User: The target is a leucine-rich repeat domain-containing protein from Emiliania huxleyi.

Target sequence: MERWEGGEEEEEEGEEEGEEEEGPAYPIDEGGHALVPNGVIALEGGAFYECSTLTSITLPDSLTAIGDEAFNGCDYLTAVTLPDSLASISERAFGGCSALTSLTLPDSLTSGGGCRL

Starting nanobody: QVQLVESGGGLVQPGGSLRLSCAASGFTISNYYIGWFRQDPGKEREFVAALFDLLGLYAYADSVKGRFTISRDNAKNTLYLQMNNPKPEDTAVYYCARGSPGTFSRDTDSVDYWGQGTQVTVSS

Modelled complex:
Amino acid sequence: MERWEGGEEEEEEGEEEGEEEEGPAYPIDEGGHALVPNGVIALEGGAFYECSTLTSITLPDSLTAIGDEAFNGCDYLTAVTLPDSLASISERAFGGCSALTSLTLPDSLTSGGGCRL
Amino acid sequence: QVQLVESGGGLVQPGGSLRLSCAASGFTISNYYIGWFRQDPGKEREFVAALFDLLGLYAYADSVKGRFTISRDNAKNTLYLQMNNPKPEDTAVYYCARGSPGTFSRDTDSVDYWGQGTQVTVSS
Repeated sequence: MERWEGGEEEEEEGEEEGEEEEGPAYPIDEGGHALVPNGVIALEGGAFYECSTLTSITLPDSLTAIGDEAFNGCDYLTAVTLPDSLASISERAFGGCSALTSLTLPDSLTSGGGCRL
Repeated sequence: QVQLVESGGGLVQPGGSLRLSCAASGFTISNYYIGWFRQDPGKEREFVAALFDLLGLYAYADSVKGRFTISRDNAKNTLYLQMNNPKPEDTAVYYCARGSPGTFSRDTDSVDYWGQGTQVTVSS
């Protein structure tokens, strides 16, 4: 319940409503790497939408879903290791990943031959 | 039995266009990474273009970007390569290729089935 009514010229961290929080859902470090924390069960839609600084990512073993366009437009993303727990990948999750040279889906998505989404 | 049958190759003039087809049988193309490689005599096969449509992956070699378009018709289980504005350096045998289940790679190492190839010759 702490509000900075500005007892004066104090800097206030107001809530930013409607302001675009368009950065990646998780921080990208100076080397272009992002770490999705343990315990995250899903990447929301657009989690790294058009994140042109992303070159690599660590996904947690808890992750079961990758949302729509989660890596759409990650032009410099070169590889992703998908965790064995992954049960779904949504439409266009890797759209525009033009630098991606390889990707391997876990067996849970390929059992019975081919990719099953 | 898995089969990939290419067609549509032939002679084309620079500035023209040509459409290659790859009819697939024995599997559903939407479930795989599938694409095109090409080969000059005596050289290794070179990646041209591929798609894994369920994942939104569309990839092109730098040498063909903006000129070639990969596509598919799932109802016909057929992959296409539209070759616009071909150049003499595009002359090669073009192969349809399917990747191993759940695998995308621009290298031939992940390819588990190849077509017989179709010759494309771009006159100069």

Advisor: All structures and binding outcomes here are computational predictions, not measurements.

User: Numbering each chain sequentially, what does N31H/F52G do to the nanobody?

Advisor: In CDR1, N31 touches target G114 and shares a backbone hydrogen bond with C115. In CDR2, F52 rests against target L105 and C115. Predicted binding is reduced, and the variant has no reliable placement. Removing the phenyl ring may leave a hydrophobic gap, though the histidine could also contribute.

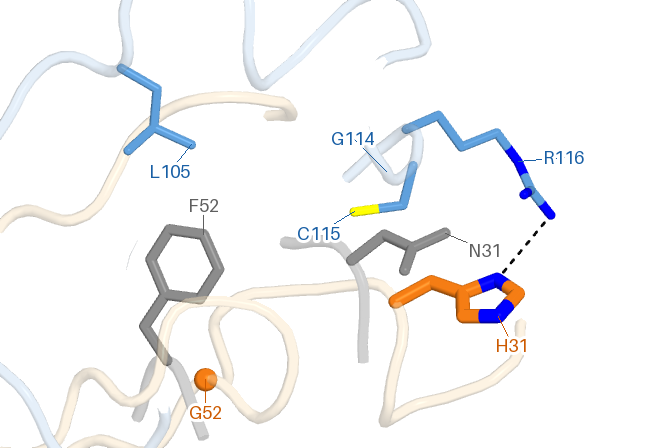
N31H/F52G near target L105, G114 and C115, with old side chains gray, new ones orange and target residues blue. Only one of the repeated predictions is pictured each time, with dashes for its possible hydrogen bonds; the description keeps to bonds found in a majority of the models.

User: What about L57V/G102N?

Advisor: L57 in CDR2 contacts target F94 and L100, while G102 in CDR3 bonds backbone to backbone with target L105. This pair also reduces predicted binding, leaving the complex uncertain. Valine may fall short of its partners, or asparagine may crowd the backbone pairing.

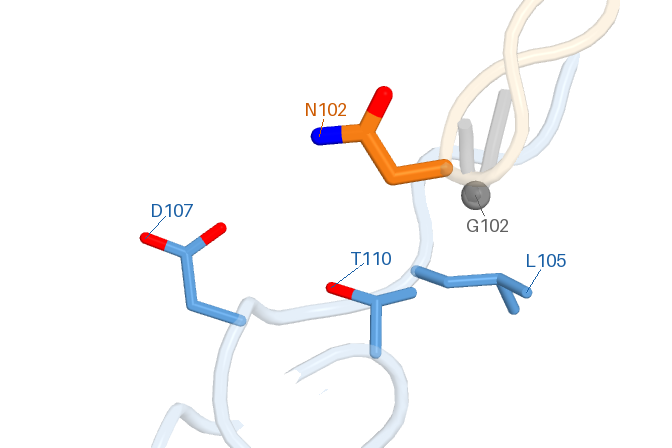
G102N beside target L105, D107 and T110.

User: And L55I/P101T?

Advisor: L55 in CDR2 nestles among target I89, F94, L105 and L117, with backbone bonds to A93 and F94. P101 in CDR3 grazes target T110 and G114. Predicted binding is reduced. With no dependable model of the complex, I cannot separate the altered branching at 55 from the loss of proline's rigidity.

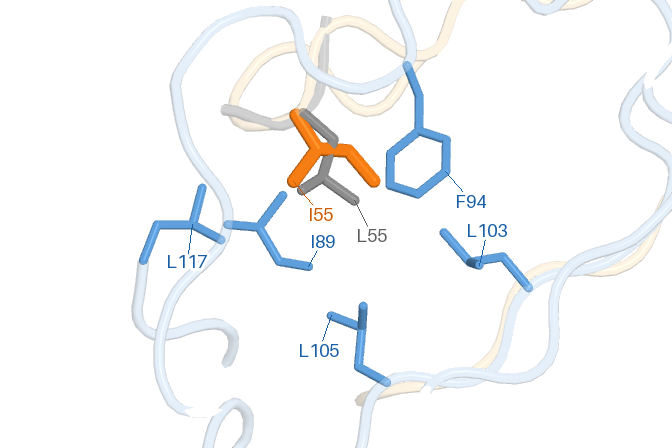
L55I among target I89, F94, L105 and L117.

User: What happens with L54F?

Advisor: L54 in CDR2 leans on target L117. The edit improves predicted binding, so L54F becomes the baseline. F54 keeps that contact, reaches target S90 and E91, and forms a backbone bond with R92. Binder L55 gains a backbone bond to target G95, while binder R106 loses bonds to target S98 and T101. The broader ring probably covers surface that leucine cannot reach.

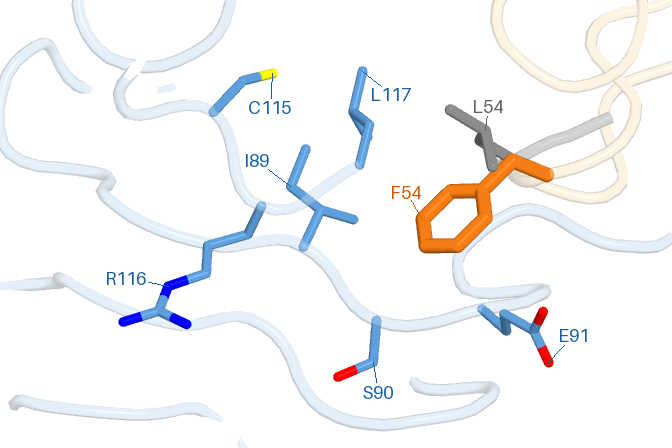
L54F near target S90, E91 and L117.

User: How does N31D compare?

Advisor: In this baseline, N31 only brushes target L117. Predicted binding is essentially unchanged, and the edit is not kept. D31 lightly touches target G114 and C115, so its charge seems to matter little at this edge.

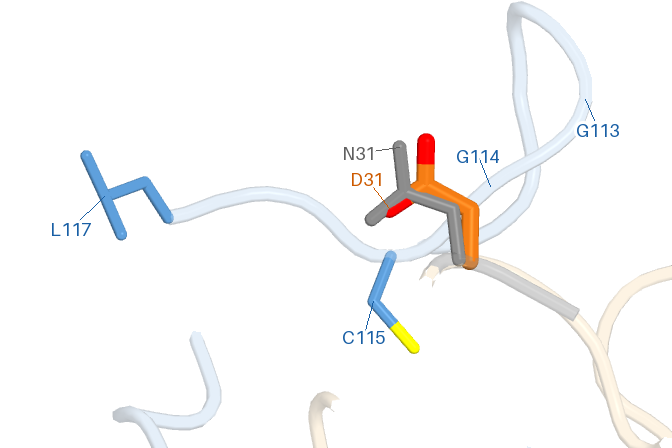
N31D near target G114, C115 and L117.

User: What about L55I alone?

Advisor: L55 now contacts target I89 and makes backbone bonds with F94 and G95. Isoleucine reduces predicted binding. I55 lies against target F94 instead of I89 and bonds with A93 and F94. Binder R106 gains bonds to target S98, L100 and T101, evidently without compensating. Branching closer to the backbone probably suits this hydrophobic site less well.

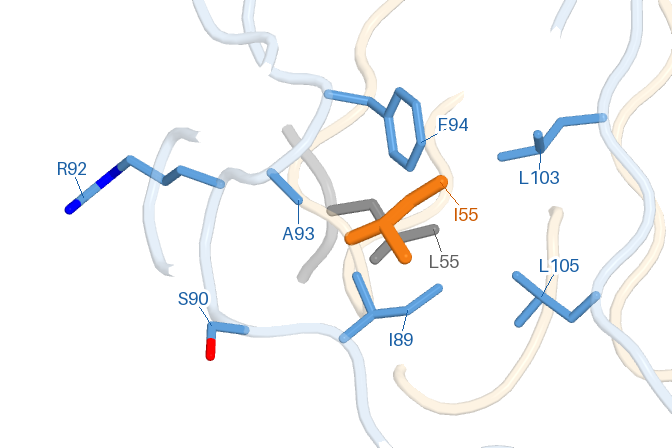
L55I near target I89, A93 and F94.

User: And F52D/F54T?

Advisor: Both rings touch target L117, and F54 also covers S90 and E91 and bonds with the R92 backbone. Predicted binding is greatly reduced, with no trustworthy arrangement of the chains. Small polar residues likely strip away hydrophobic cover, although neither edit can be singled out.

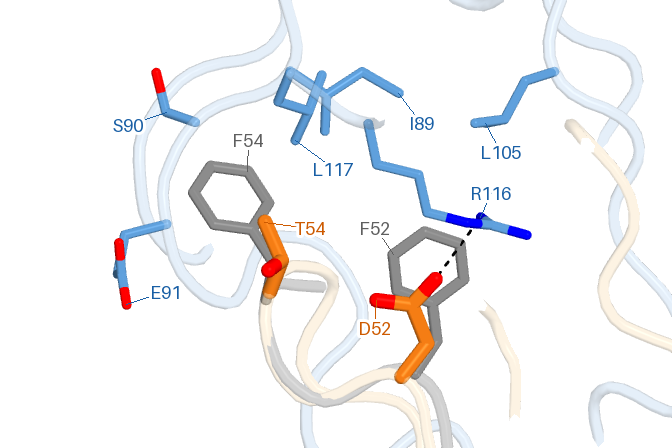
F52D/F54T near target S90, E91 and L117.

User: What does F54L/R106V do?

Advisor: It reverts position 54, whose ring spans target S90, E91 and L117, and replaces CDR3's R106, which lies against target T101. The result is a large reduction in predicted binding and an unresolved binding position. The reversion presumably surrenders the earlier gain, and valine cannot offer arginine's reach or side-chain hydrogen bonds.

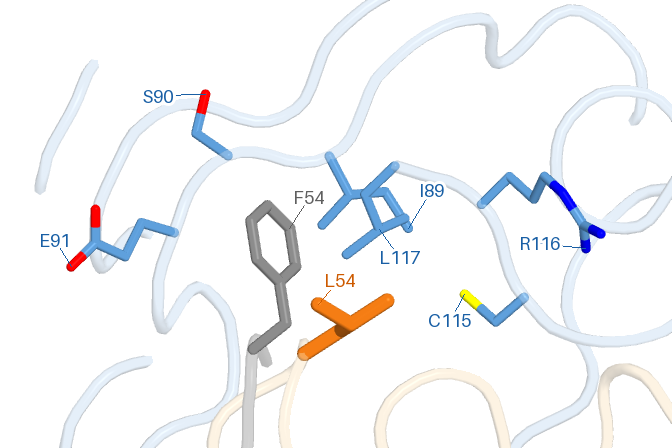
F54L near target S90, E91 and L117.

User: How about F52D/Y58T?

Advisor: F52 contacts target L117, while Y58 in CDR2 skims target C97 and S98. Predicted binding is sharply reduced, and the nanobody's placement is again uncertain. I suspect the charge replacing a ring beside leucine, but F52D never appears alone.

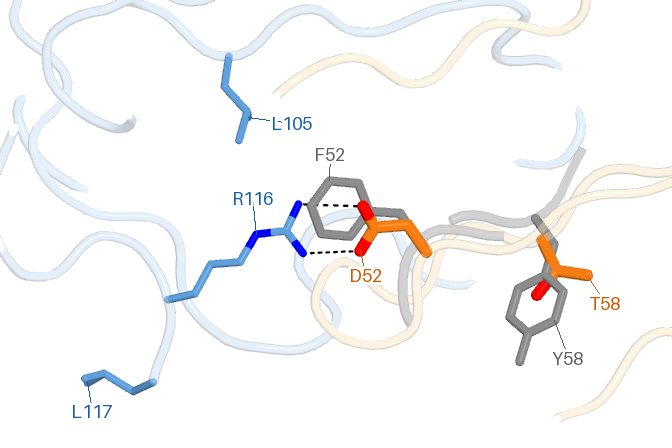
F52D/Y58T, shown with target L105, R116 and L117.

User: What about Y58H/A59I?

Advisor: Y58 has only that light contact with target C97 and S98, and its neighbor A59 has no consistent contact. Predicted binding is improved, and both edits join L54F in the baseline. H58 makes no lasting contact, but I59 meets target S98. Binder N31 gains a backbone bond to target C115, binder Y32 touches target G114, and binder L55 reaches target L117, while binder L57 loses target L100. Isoleucine's extra reach may help, though the credit belongs to the pair.

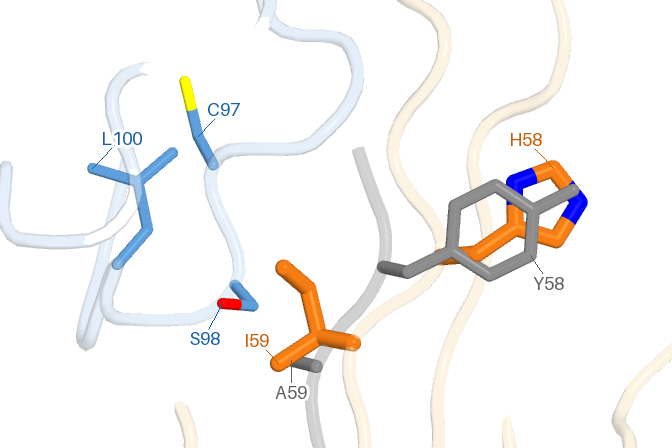
Y58H/A59I near target C97, S98 and L100.

User: And R106A?

Advisor: R106 hydrogen-bonds to the backbone of target S98 and L100, and both rests on and pairs backbones with T101. Alanine greatly reduces predicted binding. Only the T101 backbone bond survives at this position, and binder N31 loses its bond to target C115. Arginine's long side chain probably anchors CDR3 by donating bonds to the loop's carbonyls.

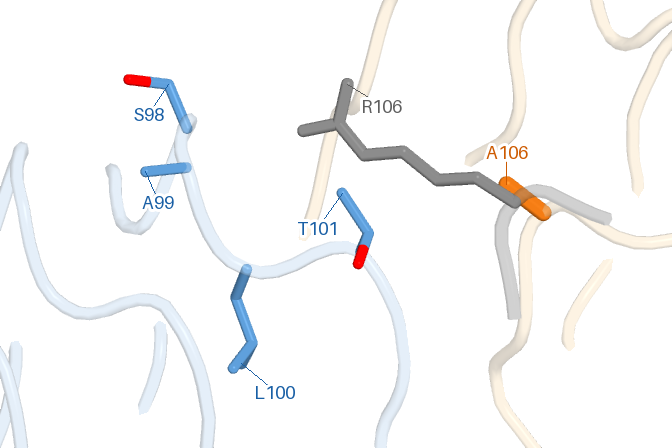
R106A beside target S98, L100 and T101.

User: What happens with Y33F?

Advisor: Y33 in CDR1 makes glancing contact with target L103 and L105. Predicted binding is greatly improved, and Y33F enters the baseline. F33 settles against both leucines, and binder Y32 gains a hydrogen bond to the target G113 backbone. Removing the hydroxyl likely lets the ring fit this greasy patch without burying a polar group.

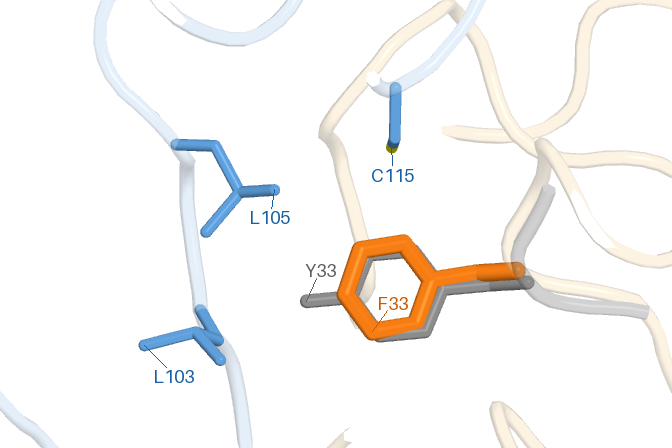
Y33F beside target L103, L105 and C115.

User: What about F33W/G102F?

Advisor: F33 sits on target L103 and L105, and G102 pairs with the L105 backbone. Together the edits strongly reduce predicted binding. W33 retains only L103, while F102 keeps the backbone bond and touches target T110. Binder L57 regains target L100, but binder N31 and Y32 lose contacts along target G113 to C115. The added bulk may push CDR1 away, with either ring potentially responsible.

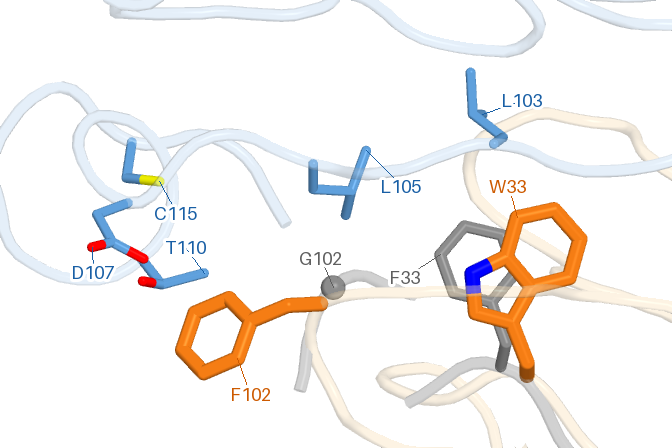
F33W/G102F near target L103, L105 and T110.

User: How does N31S fare?

Advisor: N31 holds target C115 through a backbone bond. Predicted binding is about the same, so the baseline stands. S31 makes the same bond, which plausibly needs no particular side chain.

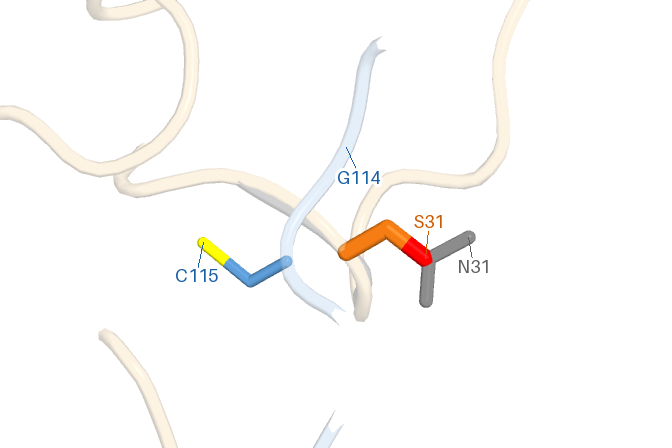
N31S beside target G114 and C115.

User: And G102E?

Advisor: G102 contributes its backbone bond to target L105. With glutamate, predicted binding is greatly reduced. The bond remains, but E102 sits near the likewise negative target D107. Binder L57 gains target C97 and L100, yet binder N31, Y32 and F33 lose their links to target C115, G113 and L105, respectively. Repulsion may contribute, and so may crowding, since the variants with uncharged replacements here also fare worse, albeit alongside other edits.

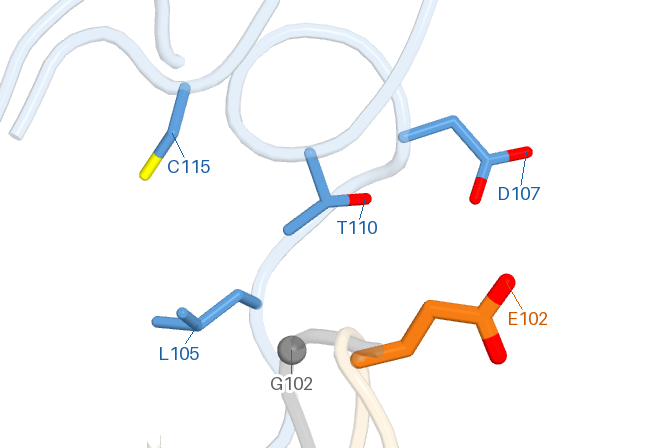
G102E near target L105, D107 and T110.

User: What does N31V/T103E do?

Advisor: N31 bonds with the target C115 backbone, and T103 in CDR3 just brushes target L103 and T104. The pair leaves predicted binding effectively unchanged and is not kept. V31 preserves the bond and touches target G114, E103 remains peripheral, and binder L55 loses a backbone bond to target A93. Both positions appear tolerant.

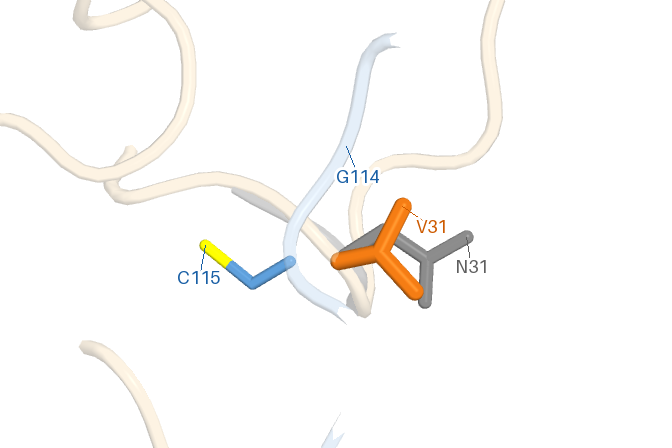
N31V beside target G114 and C115.

User: Which design is best overall, and what does this target want?

Advisor: The best carries Y33F/L54F/Y58H/A59I, with a confidently modelled interface and predicted binding greatly improved over the start.

Final sequence: QVQLVESGGGLVQPGGSLRLSCAASGFTISNYFIGWFRQDPGKEREFVAALFDFLGLHIYADSVKGRFTISRDNAKNTLYLQMNNPKPEDTAVYYCARGSPGTFSRDTDSVDYWGQGTQVTVSS

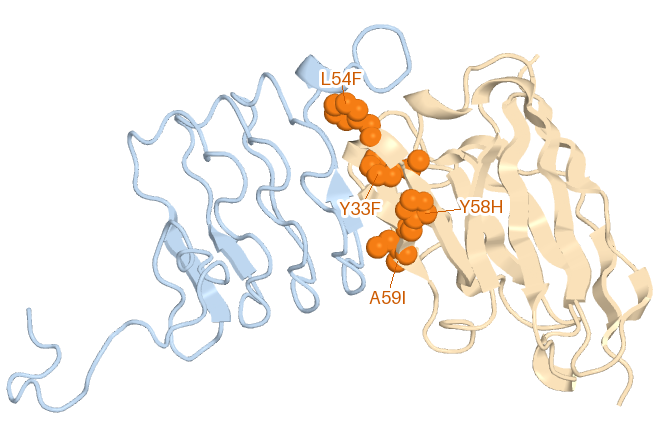
The whole final complex, with the target pale blue, the binder pale orange and side chains differing from the start as orange spheres.

The predictions favor hydrophobic side chains of the right shape: binder F33 against target L103 and L105, F54 across target S90, E91 and L117, and L55 among target I89, F94 and L117. They also favor H58 with I59 as a pair. Binder F52 and L57 add hydrophobic contacts, though their importance is inferred only from combined edits.

In CDR3, the predictions favor glycine at 102, pairing with the target L105 backbone, and arginine at 106, reaching the backbone of target S98 and L100. Between them, binder F104 lies along target L100 to L103, but no variant tests it. Binder position 31 accepts several small side chains, and 103 seems permissive.

The things to avoid are tyrosine's hydroxyl at 33, isoleucine at 55, negative charge at 102 and a shortened side chain at 106. Combined edits also caution against small or polar replacements for the rings at 52 and 54, and against extra bulk at 33 and 102.